Sequence changes in a minibinder against a bacterial effector binding domain

The target was a bacterial transcription activator effector binding domain-containing protein from the Terrabacteria group, possibly represented by a single domain. Its site comprised two helical segments and the adjoining strands and loops.

Target sequence: MKRTFVGYKGSNELSTLNDSWDKFHSSPLAGISEYACIYIPDGKGVEYFIGVPKENVPSDINISSFHSMVVEYEYFTTRTIKAEDSSMLVNKVFSFWTKDHYEVKNAIPGGIEYYKYDEQGNIYAELVLPLSSNN

Starting minibinder, 81 residues: SKWDALKRLARKILEDIKDIKSPEMKEVRKLLRQLIATDDADEQKEIFLKIAGINEDYTGPKAKILRNEWIGLDFLHDLNA

A model of the two together, with the target as the first chain:
């Protein structure tokens, strides 16, 4: 997969992630119904990016003031996570990254944490996991 | 050491929770000190799974920040293991 995101480039300190989510949700991009956090670990820390797919941005929003990031995975898999409410969803996403991720064959560190809405308007998560080789 | 970034984050988390009096955070501090003391990747993974289990249910002070830091710790371990 290859996709361009527009939004906010984070630091290499995930302790700042909630402040970056607050900034995103206060931005013109917050009205777009598909948004994501991208995790980019390296040998020195874990960078992150919060944003939306560029193709989903209406033409009346000026994107020149946002950071841009291209994500490209040669091999990947996806997981869909649903819950009864957003608090439970956040807990299940946390459990996936810290427990279930270890069970995914060939998964490499990092990935995309999408938030999307189903046909009933309920929020859910879709996790995109890069792989070192096809499963 | 290949564990330098991981241990640096673990020490940062220890500082972030040093004054939290809950039994959960006392156990997490004990586990983090064990994590810093070892270079064995399998031992580190066992410690991560214990900490993740505690943090999954934790709703006290700094719970949201700690969850983000655990995701980071987990990725750093997986990257360097």
């Amino acid at each position: 997969m290859k996709r361009t995101f527009v939004g906010y480039k984070g630091s290499n300190e995930l302790s700042t992630l909630n402040d970056s989510w607050d900034k995103f949700h206060s931005s013109p991009l917050a009205g777009i119904s598909e948004y994501a956090c991208i995790y980019i670990p390296d040998g020195k820390g874990v960078e992150y990016f919060i944003g939306v797919p560029k193709e989903n941005v209406p033409s009346d929003i000026n994107i020149s003031s946002f950071h841009s990031m291209v994500v490209e995975y040669e091999y990947f898999t996806t997981r869909t996570i649903k819950a009864e409410d957003s608090s439970m969803l956040v807990n299940k996403v946390f459990s996936f990254w810290t427990k279930d991720h270890y069970e995914v064959k060939n998964a490499i560190p990092g990935g995309i944490e999408y938030y999307k809405y189903d046909e009933q308007g309920n929020i859910y998560a879709e996790l995109v996991l890069p792989l070192s080789s096809n499963n | 050491s290949k564990w330098d970034a991981l241990k640096r984050l673990a020490r940062k988390i220890l500082e972030d929770i040093k004054d939290i009096k809950s039994p959960e955070m006392k156990e997490v501090r004990k586990l983090l000190r064990q994590l810093i003391a070892t270079d064995d990747a399998d031992e580190q993974k066992e410690i991560f799974l214990k900490i993740a289990g505690i943090n999954e249910d934790y709703t006290g002070p700094k719970a949201k920040i700690l969850r983000n830091e655990w995701i980071g710790l987990d990725f750093l371990h997986d990257l360097n293991a």

All structures and binding effects described here were inferred by computation, and none was measured. The binder met the target mainly through helix 4, supported by helices 1 and 3. Each design was compared with the parent sequence, meaning the best design up to that point, and its changes were carried forward only where stated.

The K12N change replaced a helix 1 lysine that hydrogen bonded to target S15. Were the binder to take on this change, the predicted result would be a large loss of binding. The design could not be placed reliably on the target, so its contacts offered no explanation. Asparagine may have been too short to provide the same reach, and it lacked the positive charge.

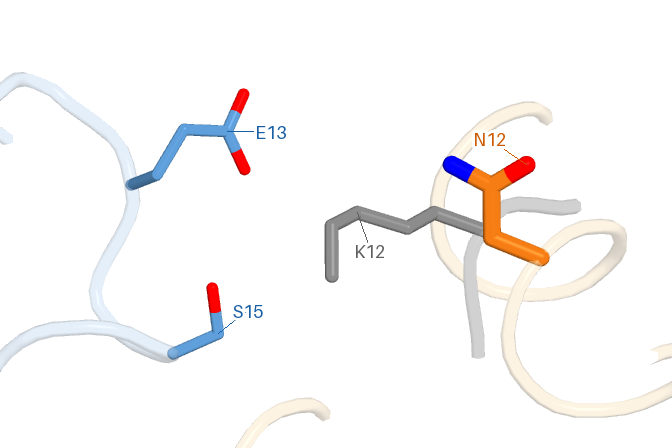
K12N is overlaid on the parent pose near target E13 and S15, with the old side chain gray, the new one orange and target residues blue. In every panel, a dashed line is a polar contact in that particular model; the text counts only contacts that most of the models share.

D74V/D78K replaced two aspartates on helix 4. Binder D74 had rested against target T98 and Y102, hydrogen bonding to the latter, while D78 touched target P109. Bearing both substitutions, the binder was predicted to bind far more strongly, and this design became the parent sequence. V74 retained the packing, and K78 added contacts with target H101 and Y102, including hydrogen bonds to the H101 side chain and backbone. Binder F75 also reached target H101, and binder H77 hydrogen bonded to target Y102. Removing carboxylates from a partly nonpolar surface probably lowered the cost of shedding water, although neither change was tested alone.

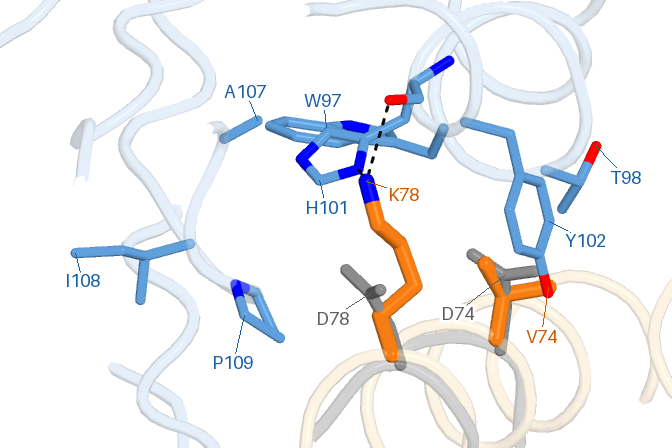
D74V and D78K are shown with target T98, H101, Y102 and P109.

I71M altered a helix 4 isoleucine lying against the target aromatics Y39, F94 and W97. This change weakened the computed affinity. Methionine touched the same residues, while binder F75 lost contact with target H101. A rigid, branched side chain may have suited this aromatic patch better than a flexible one.

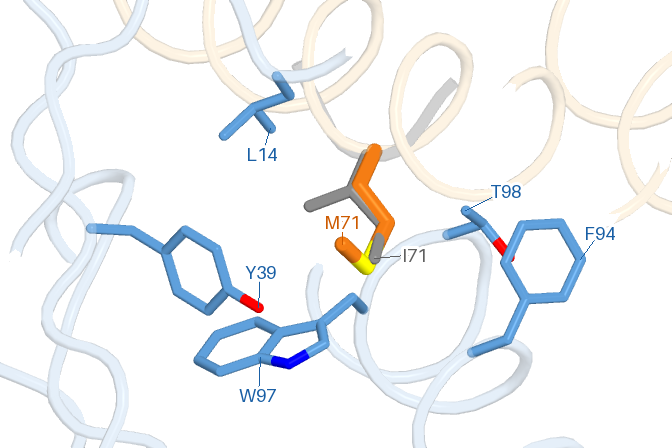
I71M is shown with target Y39, F94 and W97.

K45V/G53Q changed helix 3, where K45 touched target Y102 and formed a salt bridge with target E103, and G53 grazed target K99. If both changes were made, binding would be expected to suffer. V45 still met target Y102 and Q53 hydrogen bonded to target K99, but the salt bridge disappeared, as did the packing of binder H77 against target Y102. These losses may have outweighed the new bond.

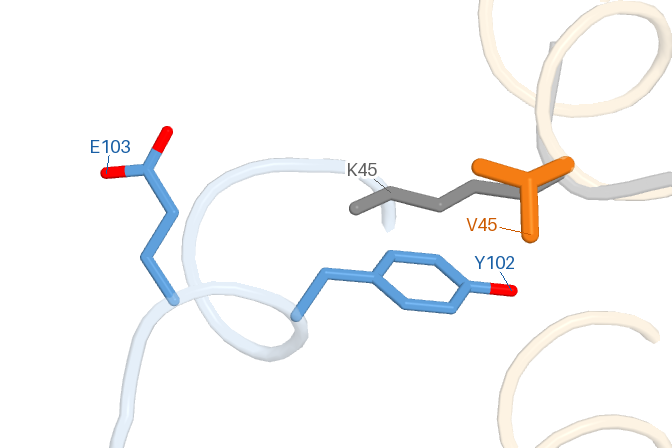
K45V is shown with target Y102 and E103.

I71Y/F75V changed the isoleucine on the aromatic patch together with a helix 4 phenylalanine enclosed by target Y39, P41, V46, W97, H101, P109 and G110. Against the parent sequence, this design was predicted to bind far more weakly. V75 reached only target P41 and V46, while Y71 exchanged target F94 for L14. Valine probably left much of the pocket empty, though the larger, more polar tyrosine could also have contributed.

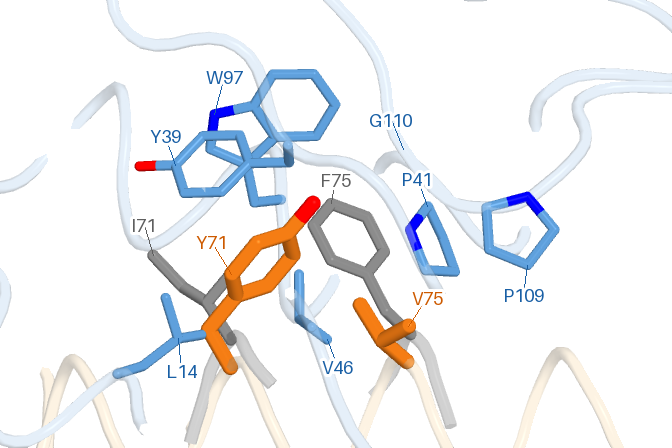
I71Y and F75V are shown with target L14, Y39, P41, V46 and W97.

A52W/G53D enlarged two small helix 3 residues beside target K99, which the alanine touched and the glycine only brushed. Were the binder to adopt the pair, the modelled result would be little change in binding. W52 lay against target T98 and K99, and D53 formed a salt bridge with that lysine, which lost its contact with binder L49. An ion pair at the rim of the site may have gained little in competition with water.

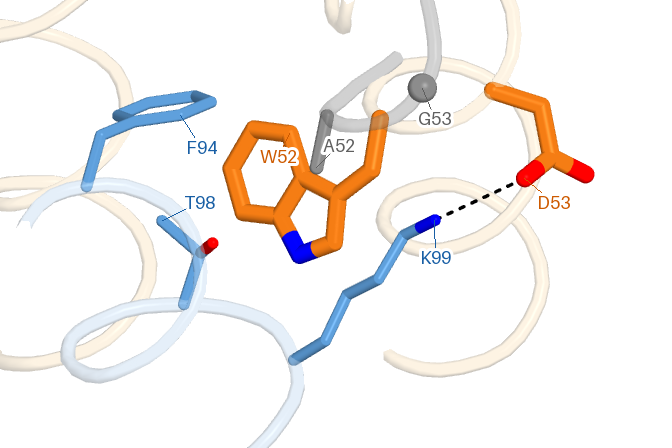
A52W and G53D are shown with target F94, T98 and K99.

E56K/I71L reversed the charge of a helix 3 glutamate paired with target K99 and replaced the isoleucine against target Y39, F94 and W97. With these substitutions, the binder bound less strongly in the model. K56 held no stable contact, and L71 touched target L14 in place of F94. Either the lost salt bridge or the altered branching could have been responsible, the latter being consistent with I71M.

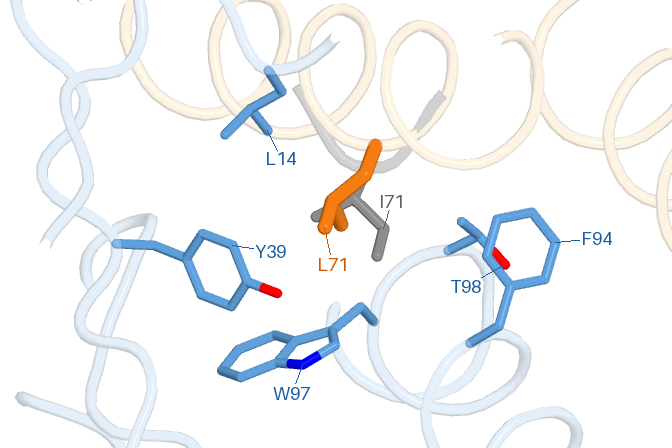
I71L is shown with target L14, Y39, F94 and W97.

V74M/H77F replaced the valine on target T98 and Y102 and the helix 4 histidine hydrogen bonded to that tyrosine. The pair lowered the predicted affinity. M74 contacted target W97, T98 and H101, while F77 touched target Y102 without a hydrogen bond. Binder K78 lost its bond to the target H101 side chain, and binder L49 and A52 left target K99. The longer methionine may have disturbed its neighbors, but the two changes could not be separated.

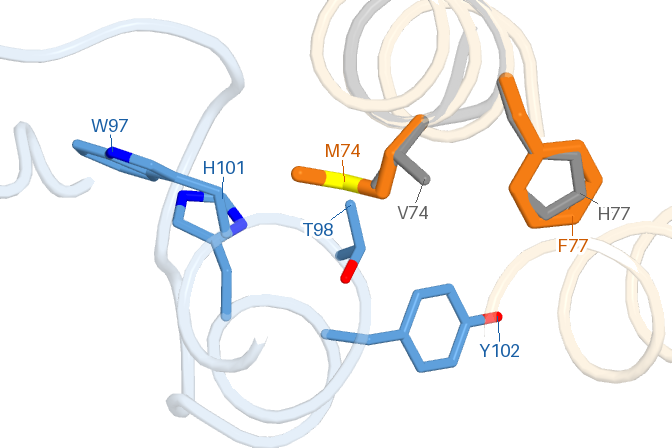
V74M and H77F are shown with target W97, T98, H101 and Y102.

W70V shortened a helix 4 residue that leaned on target F94. If this change were made, binding would be expected to improve, and the design became the parent sequence. Valine kept the contact, binder A52 shifted from target K99 to T98, and binder I71 lost target Y39. Tryptophan was probably bulkier than the position required, and its removal may have let helices 3 and 4 settle more comfortably on the target.

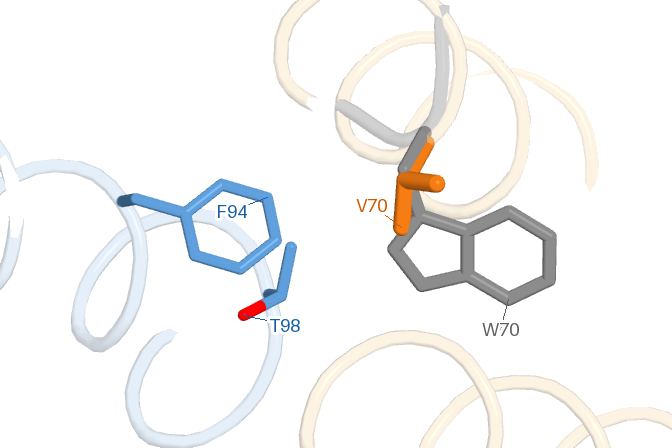
W70V is shown with target F94 and T98.

E56S/N68Y changed a glutamate that now rested on target F94 and a helix 4 asparagine that touched target L14 and L17 and hydrogen bonded to target N18. This design and the parent sequence were predicted to bind about equally. S56 stayed on target F94, while Y68 lay against target L17 and N18 and hydrogen bonded to target W21. The new polar interaction may have compensated for the old.

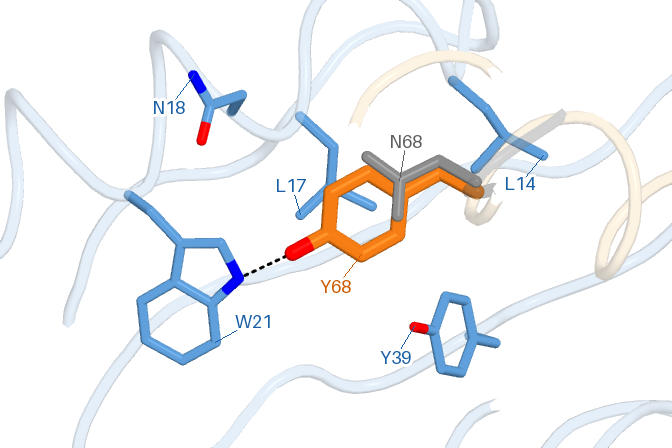
N68Y is shown with target L14, L17, N18 and W21.

E56F/I65M replaced the same glutamate on target F94 and a helix 4 isoleucine on target S15. Were both introduced, the computed binding would stay about the same. Each new side chain kept its predecessor's partner, while binder N55 lost target F94 and binder N68 lost target L14. The added nonpolar bulk apparently found no further surface to cover.

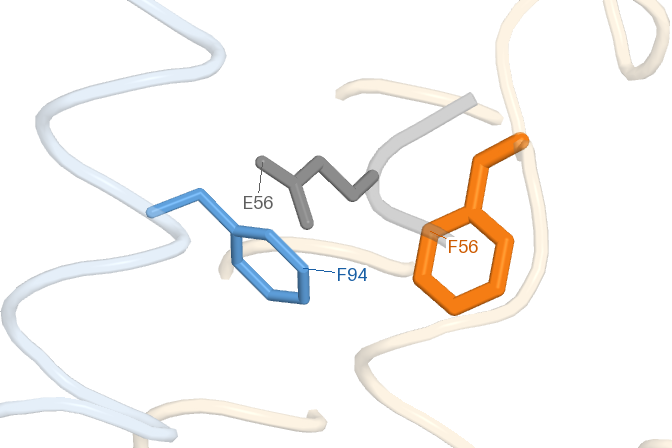
E56F is shown beside target F94, with the parent binder overlaid on the new pose.

N55F/K64H altered a helix 3 asparagine against target F94 and a helix 4 lysine just within reach of target N18. Bearing these changes, the binder had essentially unchanged predicted strength. F55 and H64 made similar contacts to the old residues. Elsewhere, binder E56 gained a hydrogen bond to target S95, while binder K12 and R67 lost theirs to target S15 and N91, respectively, so gains and losses may have cancelled. The bond to S15 alone therefore seemed unlikely to explain the K12N result.

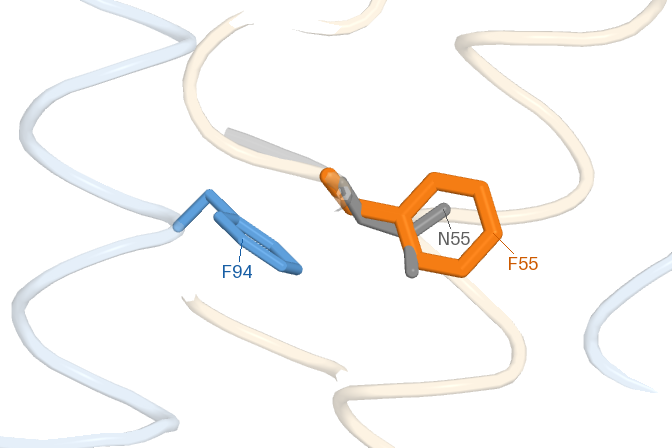
N55F is shown with target F94.

K45V/K78S removed two lysines, the first touching target Y102 and the second contacting target H101, Y102 and P109, with hydrogen bonds to the histidine. The pair left the modelled affinity about as it was. V45 retained its contact, whereas S78 touched only target P109. This suggested that the earlier gain from D74V/D78K did not depend on the lysine's hydrogen bonds. Binder K45 had no salt bridge to lose in this parent sequence, which may explain the difference from K45V/G53Q.

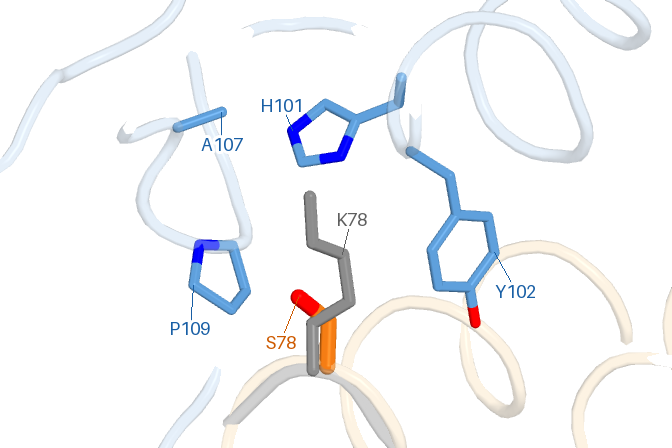
K78S is shown with target H101, Y102 and P109.

F48I/E56Q changed two helix 3 residues, a phenylalanine that skimmed target Y102 and the glutamate on target F94. If the pair were introduced, binding would be expected to strengthen, and this design became the parent sequence. I48 remained marginal to the interface, but binder L49 gained contact with target Y102. Q56 stayed on target F94 and hydrogen bonded to the backbone of target N91, a residue to which binder R67 lost its bond. Glutamine can donate a hydrogen bond where glutamate cannot, but repacking around I48 was an equally plausible cause.

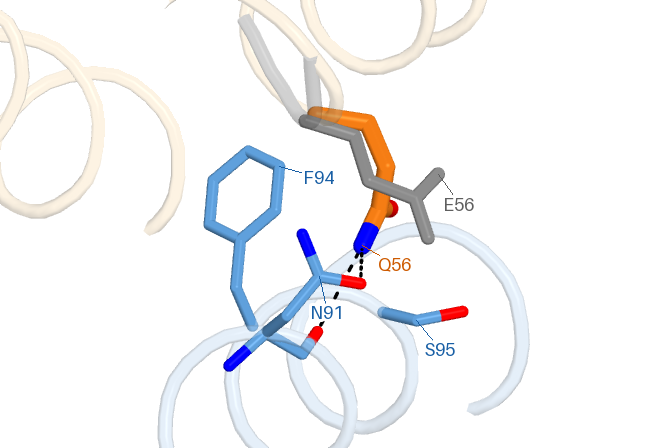
E56Q is shown with target N91, F94 and S95.

N68M/V74W replaced the asparagine bonded to target N18 and the valine against target T98 and Y102. Relative to the parent sequence, predicted binding was far weaker. M68 kept target L14 and L17 but lost the hydrogen bond. W74 touched target Y102 and bonded to the target W97 backbone, but left T98. Binder L49, A52 and F75 also lost contacts, suggesting that tryptophan crowded the interface, although the loss of polarity at position 68 may have mattered too.

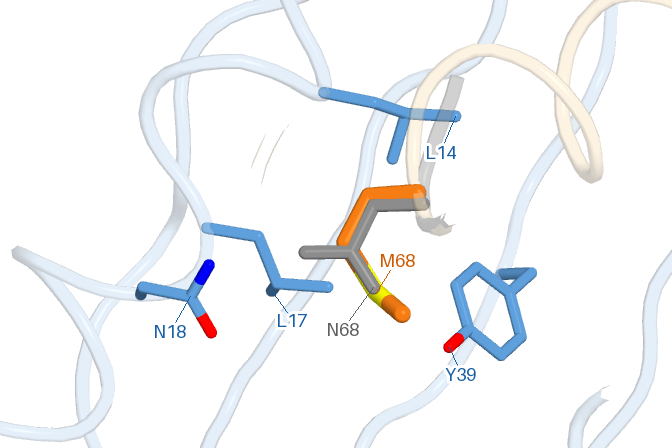
N68M is shown with target L14, L17 and N18.

F75Y added a hydroxyl to the ring in the pocket lined by target Y39, P41, V46, W97, H101, P109 and G110. Were the binder to take on this change, predicted binding would be much the same. Tyrosine preserved every contact, which suggested that the ring did the work and the hydroxyl was simply accommodated.

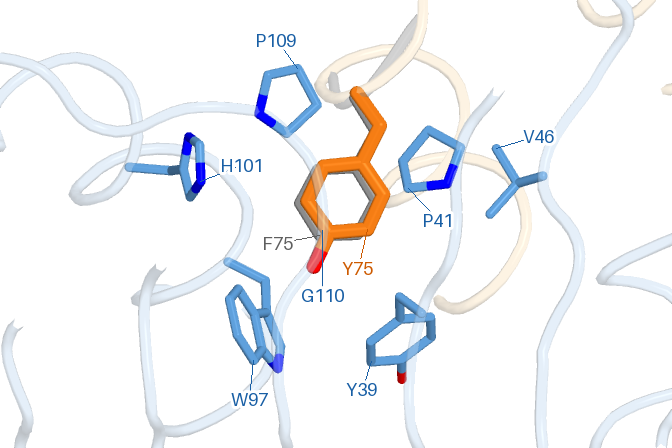
F75Y is shown with target Y39, P41, V46, W97, H101 and P109.

R8Y/H77Y replaced a helix 1 arginine hydrogen bonded to the backbone of target K44 and the histidine bonded to target Y102. Carrying both tyrosines, the binder bound with about the same modelled strength. Y8 made no lasting contact, and Y77 kept only the packing against target Y102. Binder K12 gained a salt bridge with target E13, which may have offset the lost hydrogen bonds.

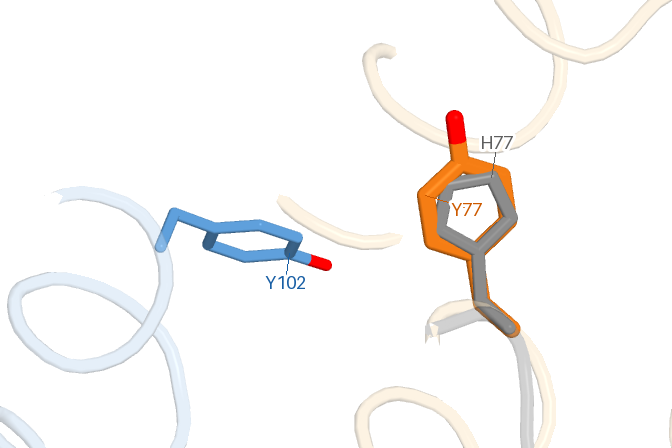
H77Y is shown with target Y102.

Q56T/V74Q changed the glutamine at target N91 and F94 and the valine at target T98 and Y102. The design and the parent sequence were computed to bind about equally. T56 only brushed the former partners, while Q74 extended its contacts to target W97 and H101, hydrogen bonding to the histidine side chain in place of binder K78. Position 74 thus appeared to accept a neutral polar residue, though opposing effects could have been hidden within the pair.

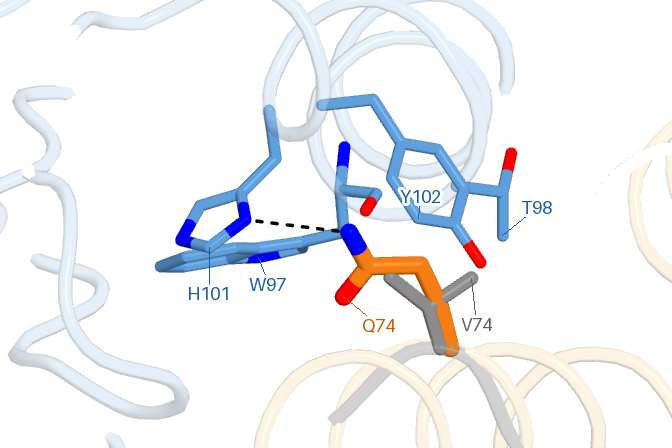
V74Q is shown with target W97, T98, H101 and Y102.

The best design overall carried F48I/E56Q/W70V/D74V/D78K. It was predicted to bind far better than the starting sequence, and its interface was modelled with confidence.

Final sequence: SKWDALKRLARKILEDIKDIKSPEMKEVRKLLRQLIATDDADEQKEIILKIAGINQDYTGPKAKILRNEVIGLVFLHKLNA

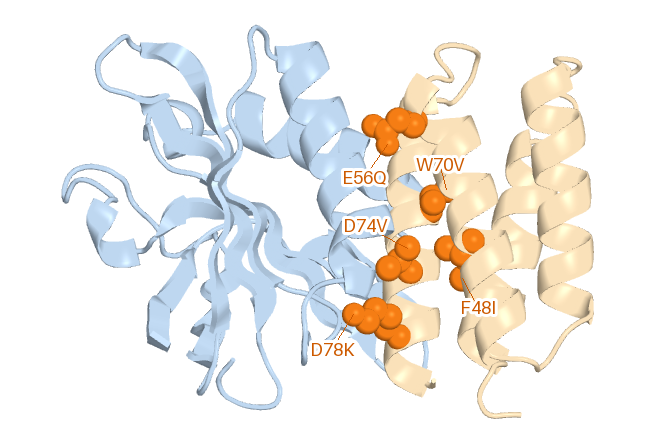
The final complex is shown with the target pale blue, the binder pale orange and the side chains that differ from the start as orange spheres.

Taken together, the predictions favored a closely fitted, largely nonpolar face on binder helix 4. This meant phenylalanine or tyrosine at position 75 for the pocket around target P41, W97 and P109, isoleucine at 71 against target F94 and W97, and valine over tryptophan at 70. Binder position 74 suited an uncharged residue such as valine or glutamine, and 78 accepted lysine or serine. Among the supporting positions, the predictions favored lysine over asparagine at 12 and, less certainly, a hydrogen-bonding side chain at 68. Isoleucine at 48 with glutamine at 56 helped as a pair, although 56 tolerated several residues, and added bulk on helix 3 brought no evident benefit.

The predictions disfavored aspartates at both 74 and 78, and every design that replaced binder I71. On the evidence of paired changes only, they also argued against a small residue at 75, methionine or tryptophan at 74, methionine at 68, and a positive charge at 56 near target K99.